# Minibinder substitutions against a CN hydrolase domain-containing protein

The target was a CN hydrolase domain-containing protein from Rhabditida.

Target sequence: MESTIGHPVFQTAFGKIAVNICYGRHHPQNWMMFALNGAEIIFNPSATTGDLSEPLWGIEARNAAIANHCFTVAINRVGTEHFPHEFTSGNGLPAHHDFGHFYGSSYIAAPDGSRTPALSRTKDGLLIAELDLNLCRQTKDSWGFRMTQRLEMYAKLFEKAARPDYKPDIRKET

Starting binder: MILDILGFRIVLERIDDDDDDDDDAGIDLDLLPEPPDGDEEIQIARLGRVDPRSPDRLRIAFRQPR

The two are predicted to dock like this:
Amino acid sequence: MESTIGHPVFQTAFGKIAVNICYGRHHPQNWMMFALNGAEIIFNPSATTGDLSEPLWGIEARNAAIANHCFTVAINRVGTEHFPHEFTSGNGLPAHHDFGHFYGSSYIAAPDGSRTPALSRTKDGLLIAELDLNLCRQTKDSWGFRMTQRLEMYAKLFEKAARPDYKPDIRKET
Amino acid sequence: MILDILGFRIVLERIDDDDDDDDDAGIDLDLLPEPPDGDEEIQIARLGRVDPRSPDRLRIAFRQPR
């Protein structure tokens, strides 16, 4: 009997919900698998810091909401976490006192491309949003089915591309 | 409904016709952890066009924790 580690979706009185954990937000296929399993609301709880990731934050969950006809809830911590004691690195450099600065900026995105304003980068924040799960169905009716109809093709293409000897299909302009 | 996901608490409530809006927009704020210093930004939003007659209206709330 095969075990499935898949992308579970939970049927609740408040809709079909799923959790795309932390780093999973960077991979469009994670969002897509939860949506293919029927998710209407996908939460992304995160503890993220750093200048390289911050510009992506406002884009990734919002794009997933559009592409997958679902609501996405991007939740990040805010503030600076400090270690109680200095710790040395293994490279001989001075220990860092801070775990990191979490940039907050939490938001909810809708399948129609709208989203809430982001919460503060620096302060505690409370977000309260009203939404209608019918928007998931409405956007599916307007745009949907394209991804589902081509899943067999992409499964074959991804299997091919995952091989170590994959040769990119690059064509020379004539 | 209360969701505790990896230390993040989210509250979901259904919106129906006989619920009046109150100062907390219908969410019981005692269900959410209070901020450490009591100073917080509050955002209240409506996503998309919400048909007031729709049976699938929800309110979702969470605090961005430290």
């Amino acid at each position: 009997m095969e075990s499935t580690i898949g992308h579970p979706v939970f049927q609740t009185a408040f809709g079909k919900i799923a959790v795309n954990i932390c780093y999973g937000r960077h991979h469009p296929q994670n969002w897509m698998m939860f949506a293919l399993n029927g998710a209407e609301i996908i939460f992304n709880p995160s503890a993220t810091t750093g200048d390289l990731s911050e510009p992506l934050w406002g884009i990734e969950a919002r794009n997933a909401a559009i592409a997958n006809h679902c609501f996405t809830v991007a939740i990040n911590r805010v503030g600076t976490e400090h270690f109680p004691h200095e710790f040395t690195s293994g490279n001989g450099l001075p220990a860092h006192h801070d775990f990191g600065h979490f940039y907050g900026s939490s938001y909810i995105a809708a399948p129609d491309g709208s989203r809430t304003p982001a919460l503060s980068r620096t302060k505690d924040g409370l977000l309260i949003a009203e939404l209608d799960l019918n928007l998931c169905r409405q956007t599916k009716d307007s745009w949907g089915f394209r991804m589902t109809q081509r899943l067999e093709m992409y499964a074959k293409l991804f299997e091919k591309a995952a091989r170590p000897d994959y040769k990119p299909d690059i064509r020379k302009e004539t | 409904m209360i969701l505790d996901i990896l230390g993040f608490r989210i509250v979901l409530e259904r919106i129906d016709d006989d619920d009046d809006d109150d100062d907390d927009a219908g969410i019981d704020l005692d269900l959410l952890p209070e901020p450490p210093d009591g100073d917080e930004e509050i955002q209240i939003a409506r996503l998309g066009r919400v048909d007031p007659r729709s049976p699938d209206r929800l309110r979702i709330a969470f605090r961005q924790p430290r």

All structures and effects on binding were predicted computationally rather than measured.

## Variant 1: D24N, Q43E

D24N and Q43E were predicted to be harmless, and the starting design remained the parent. Binder loop position 24 had no lasting target contact in either form. In binder strand 3, E43 kept glutamine's packing against target P117 and L119 and its backbone hydrogen bonds to L126 and I128, which may explain why the charge was tolerated.

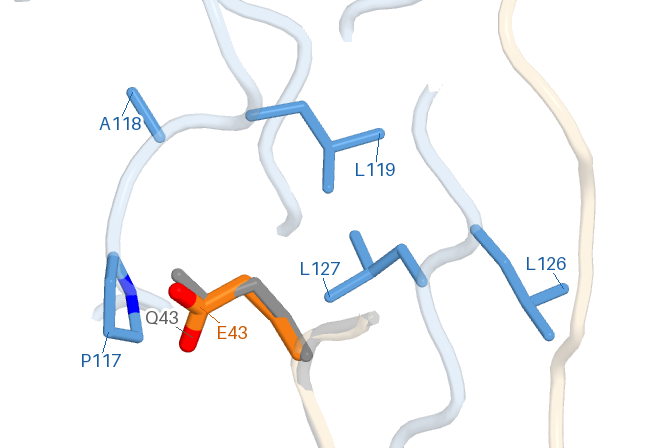
Q43E beside target P117 and L119, with the old side chain gray, the new one orange and target residues blue. The close-ups each come from a single predicted structure, whose polar contacts are dashed; the text counts only contacts that most of the models share.

## Variant 2: I10M, E40D, I60W, F62I

I10M, E40D, I60W and F62I gave a much poorer predicted binder. In binder strand 4, W60 traded packing against target F43 and A129 for I41 and L131, while the smaller I62 lost target I75 and S106. Binder M10 kept the same partners, and D40 let go of target D124. A disturbed hydrophobic fit seemed likely, though no substitution was isolated.

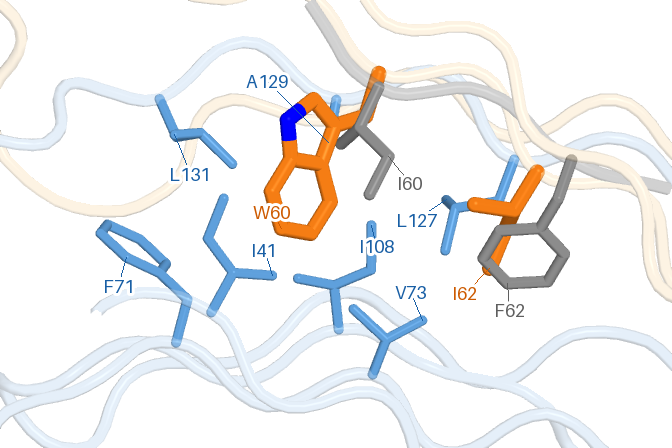
I60W and F62I among target I41, V73, I108 and L131.

## Variant 3: A25T, V50M, D51Q, P65V

The modelled interaction held steady with the loop substitutions A25T, V50M, D51Q and P65V, which were not kept. Binder M50 retained valine's partners, and the Q51 backbone gained a hydrogen bond to target D132. Binder T25 and V65 lost packing against target I128 and R77, respectively.

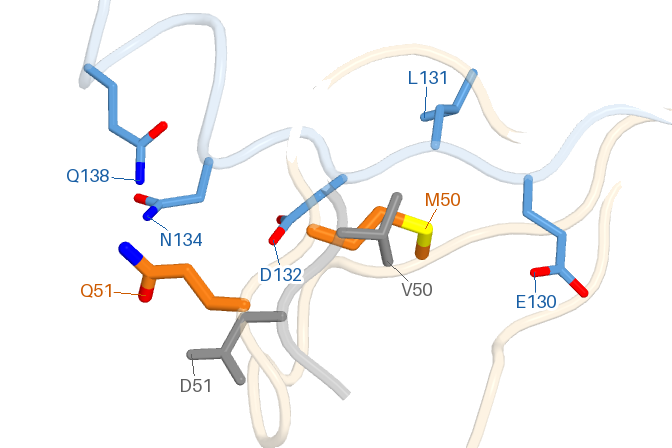
V50M and D51Q near target E130, L131 and D132.

## Variant 4: F62P, Q64L

F62P with Q64L was predicted to be very harmful. In strand 4, binder Q64 had hydrogen-bonded to the backbones of target S105, S106, S120 and K123 and to the S106 side chain. Leucine, lacking the side-chain amide, lost this network. Binder P62 kept most of phenylalanine's partners, but proline suits strands poorly and may have contributed.

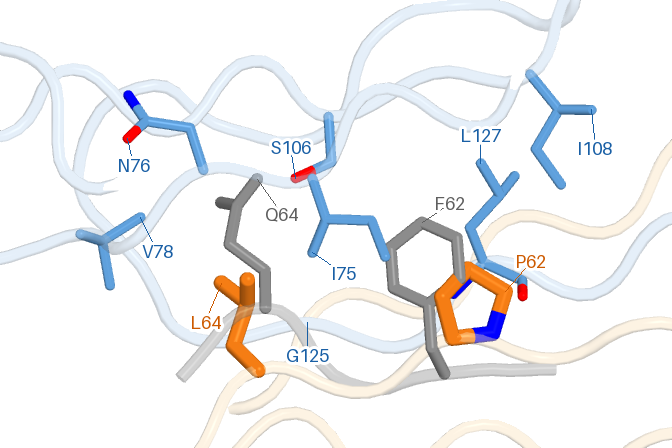
Q64L and F62P with target I75, V78, S106 and L127.

## Variant 5: E41G, D56S

E41G and D56S left predicted binding about the same and were set aside. Binder G41 lost target S120 and D124 but kept its strand pairing with L126. In a binder loop, S56 gave up a salt bridge to target R137 and replaced a like-charge approach to D132 with a hydrogen bond. Gains and losses may have cancelled.

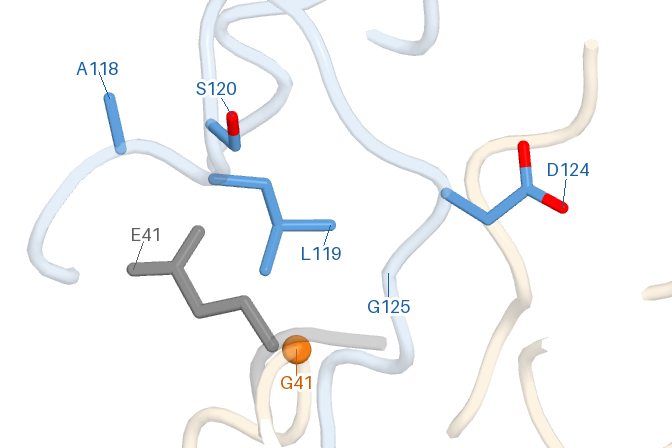
E41G near target S120 and D124.

## Variant 6: D24N, L32F

Combining D24N and L32F was predicted to be neutral, so the parent stayed. Binder F32 rested against target L126, which leucine had only grazed, and binder N24 brushed target I128. Extra contact from these loop positions appeared to offer little.

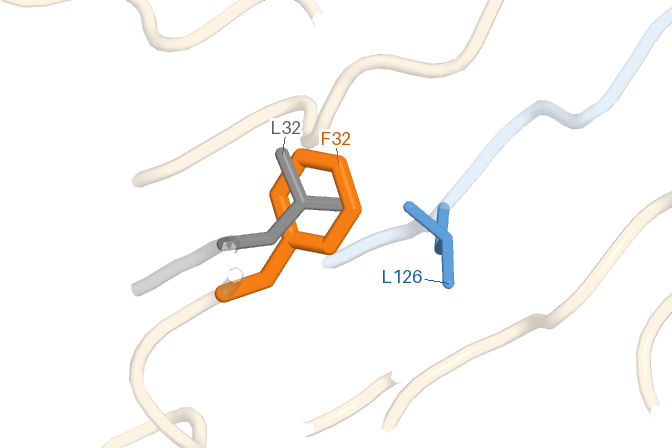
L32F next to target L126.

## Variant 7: R14Y, E40N, E41F, F62Y

With R14Y, E40N, E41F and F62Y, the modelled interaction got weaker. Binder F41 lost hydrogen bonds to target S120 and D124, and binder N40 also lost the latter residue. Binder Y14 added packing against target A13, while Y62 kept its partners and bonded to the target A74 and Y107 backbones. Burying a hydroxyl may have been costly, but the losses at 40 and 41 were another possible cause.

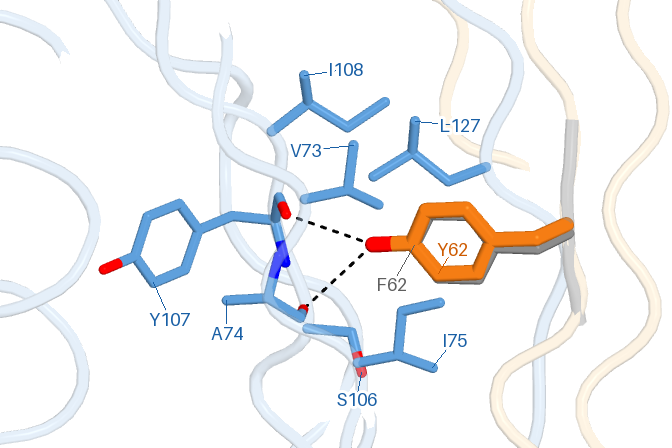
F62Y among target V73, A74, I75 and Y107.

## Variant 8: E41Q, P65L

E41Q and P65L produced a better predicted binder, which became the parent. In strand 3, binder Q41 preserved the hydrogen bonds to target S120, D124 and L126 and added packing against L119. At binder loop position 65, packing moved from target R77 to D124. Removing a negative charge near that aspartate plausibly helped, although neither substitution was tested alone.

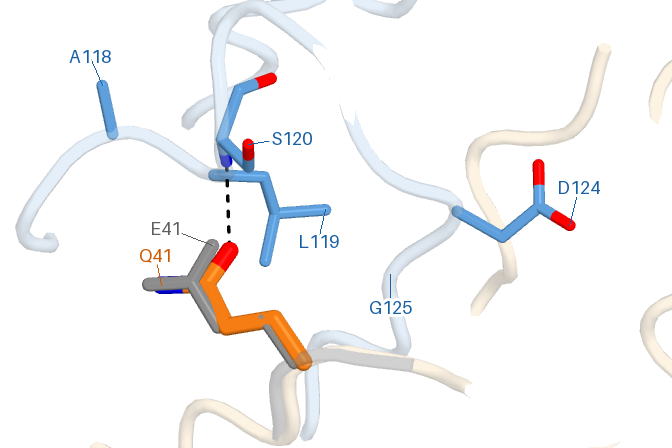
E41Q alongside target L119, S120 and D124.

## Variant 9: I5V, I42L, L47Q, R63M

Against the new parent, I5V, I42L, L47Q and R63M were predicted to be harmful. Binder loop residue Q47 gained hydrogen bonds to target S114 and T116 but lost F71, and the shorter binder V5 lost target F43. Binder L42 and M63 added packing around target G125 and L126. Losing two aromatic partners may have outweighed these gains.

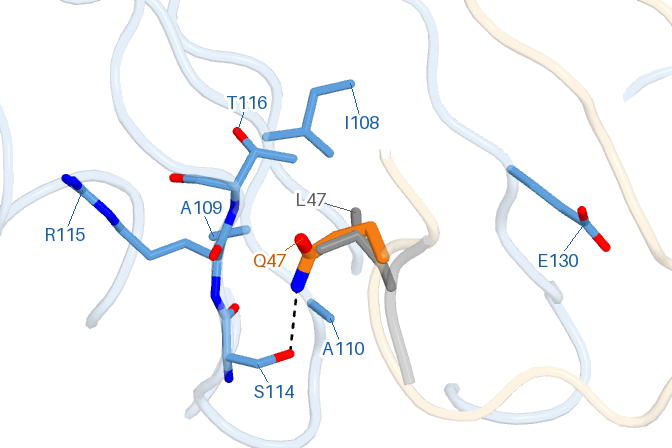
L47Q among target I108, A110, S114 and T116.

## Variant 10: M1W, F8M, P35K, V50H

M1W, F8M, P35K and V50H made the modelled interaction far weaker. In strand 2, binder F8 had covered target P45, S46, I75, N76 and R77, whereas methionine reached only P45 and I75. Binder K35 lost target D124, H50 shifted from target E130 to D132, and W1 added target I17. Loss of the flat ring at position 8 was one plausible cause.

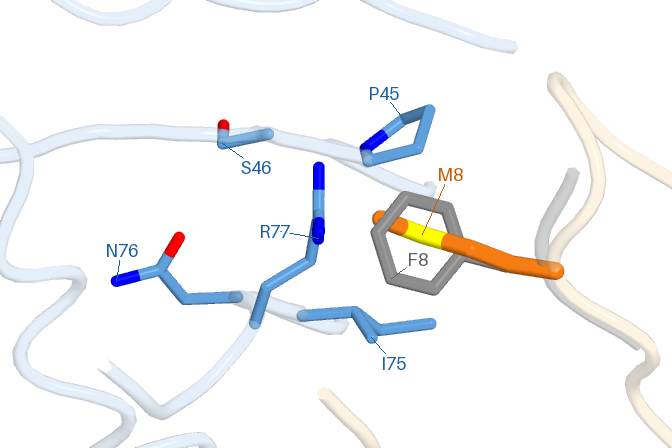
F8M with target P45, S46, I75, N76 and R77.

## Variant 11: I10V, L31E, P33E, L65P

The variant carrying I10V, L31E, P33E and L65P was a poorer predicted binder. Binder V10, one carbon smaller, kept target F43 but lost I75. Restoring binder P65 returned its packing from target D124 to R77. Neither loop glutamate settled against the target, so contacts did not reveal their role.

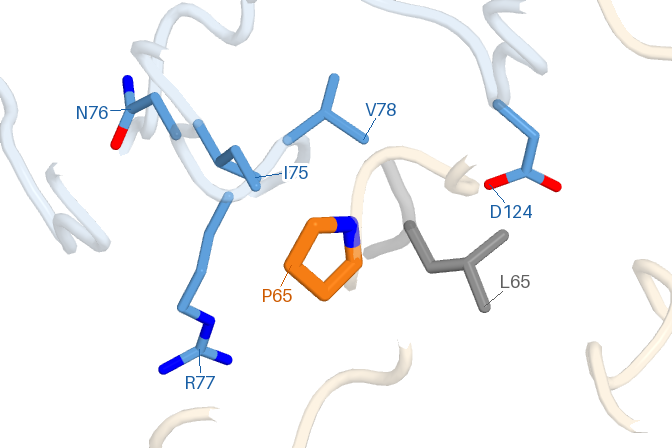
L65P near target R77, V78 and D124.

## Variant 12: R14N, Q43N, L47W, D51Y

Predicted binding hardly moved with R14N, Q43N, L47W and D51Y, and none was adopted. Binder W47 retained leucine's partners, including target F71, and added L131, suggesting room for a large hydrophobic group. Binder N14 lost a hydrogen bond to target A13, N43 gained bonds to target P117 and A118, and Y51 met target N134.

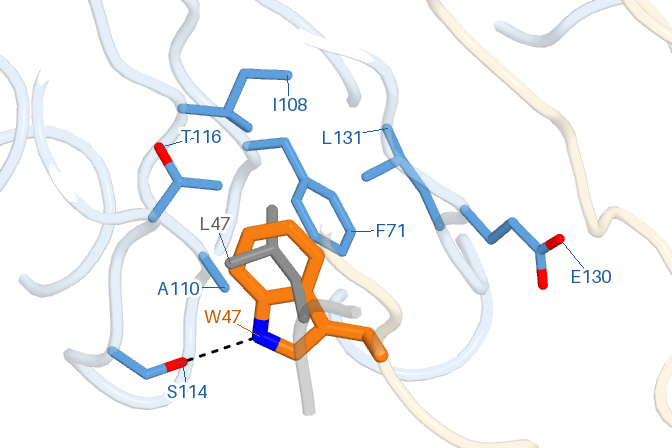
L47W among target F71, I108, S114 and L131.

## Variant 13: M1F, F8D, I44Y, Q64L

Together, M1F, F8D, I44Y and Q64L weakened the modelled interaction. The small, charged binder D8 touched only target I75, and binder L64 again lacked glutamine's side-chain hydrogen bonds. Binder F1 lost target T12. A new hydrogen bond from binder Y44 to target E130 apparently did not compensate.

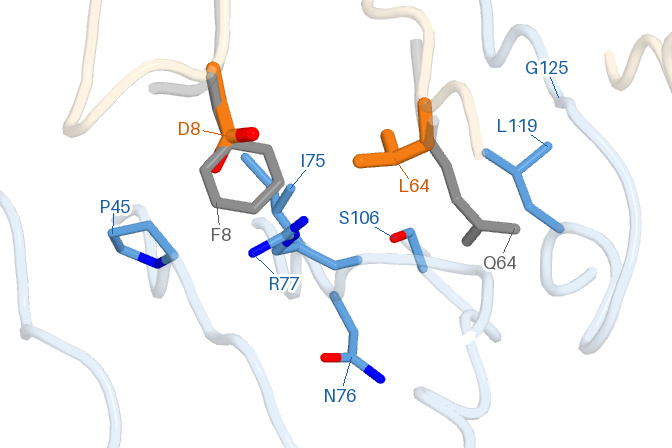
Q64L and F8D with target P45, I75, N76 and S106.

## Variant 14: L29I, R59F

L29I and R59F were harmless in the prediction and left the parent unchanged. Binder loop residue I29 still lay against target L126. In strand 4, binder F59 contacted target E130 instead of I128, suggesting that the positive charge there was dispensable.

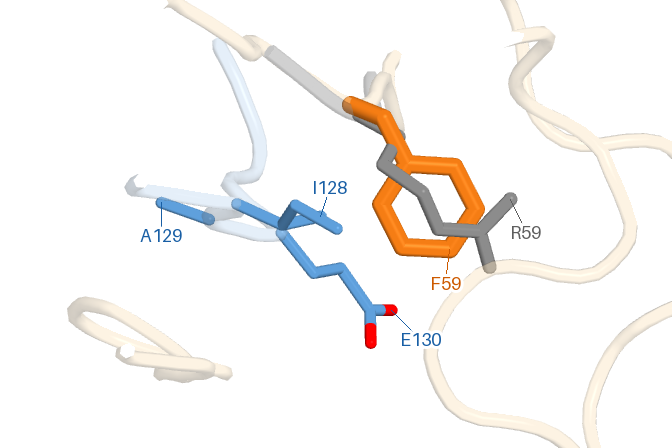
R59F beside target I128, A129 and E130.

## Variant 15: E40D, Q64K

A poorer predicted binder resulted from E40D and Q64K. Binder K64 formed a salt bridge with target D124, but sat near positively charged target R77 and lost glutamine's hydrogen-bond network. Binder D40 moved from target D124 to G125. Lysine probably could not replace an amide that both donates and accepts hydrogen bonds.

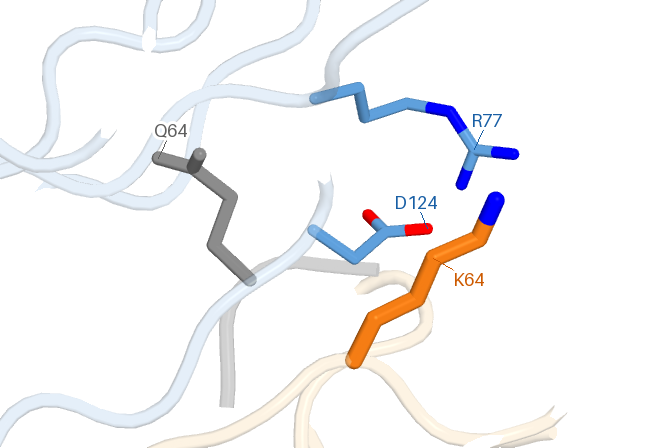
Q64K near target R77 and D124, with the old binder overlaid on the new pose.

## Variant 16: I5L, F8H, A45V, L47V

I5L, F8H, A45V and L47V were predicted to be helpful and were carried forward. Binder H8 preserved most of the ring packing and hydrogen-bonded to the target S46 backbone. Binder V45 added target A129, V47 kept target F71 while adding A109 and L131, and L5 retained its partners. Closer hydrophobic fit and the new polar contact may both have contributed.

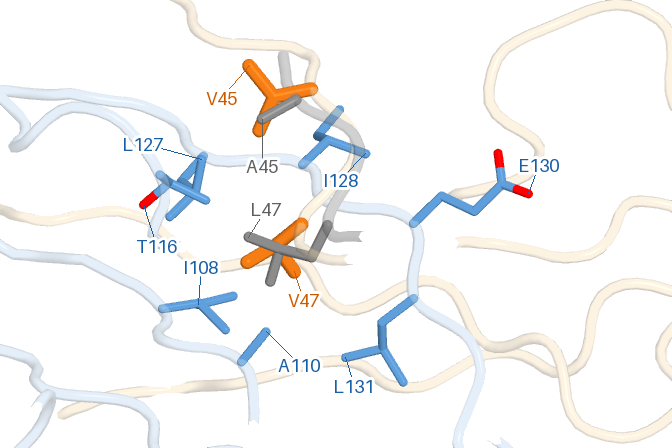
L47V and A45V among target I108, A110, T116 and L131.

## The resulting design

Variant 16 was best overall and a far better predicted binder than the start, with a confidently modelled interface. It carried I5L, F8H, E41Q, A45V, L47V and P65L.

Final binder: MILDLLGHRIVLERIDDDDDDDDDAGIDLDLLPEPPDGDEQIQIVRVGRVDPRSPDRLRIAFRQLR

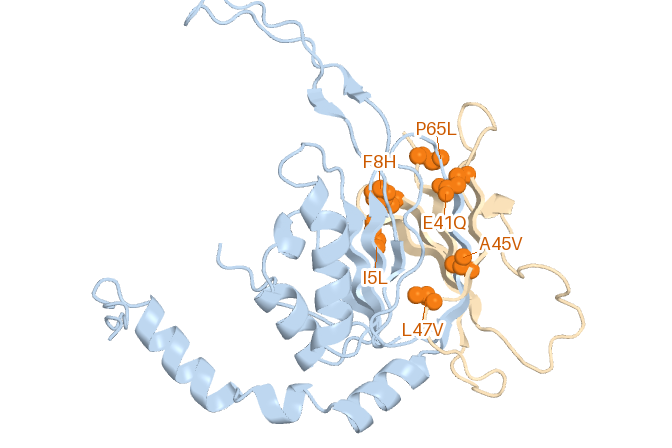
The final complex, with the target pale blue, the binder pale orange and substituted side chains as orange spheres.

## What the predictions favored

The predictions favored binder strands 3 and 4 pairing through their backbones with target residues D124 to L131. Hydrophobic binder residues L5, I10, I60 and F62 covered the surface around target F43, V73, I75 and I108. Binder position 47 accepted leucine, tryptophan or valine, all of which reached target F71, and valine suited position 45.

Polar groups appeared most useful where they met the target backbone without sacrificing packing: glutamine at binder positions 64 and 41, and a histidine ring at 8. Leucine at 65 accompanied a predicted gain, while binder positions 24, 29, 32 and 59 tolerated the changes tried.

Because substitutions always came in groups, individual preferences remained inferences. The predictions argued against replacing binder Q64 with leucine or lysine, removing the ring at 8, shortening 5 or 10 to valine, placing glutamine at 47, or disturbing the I60 and F62 pair.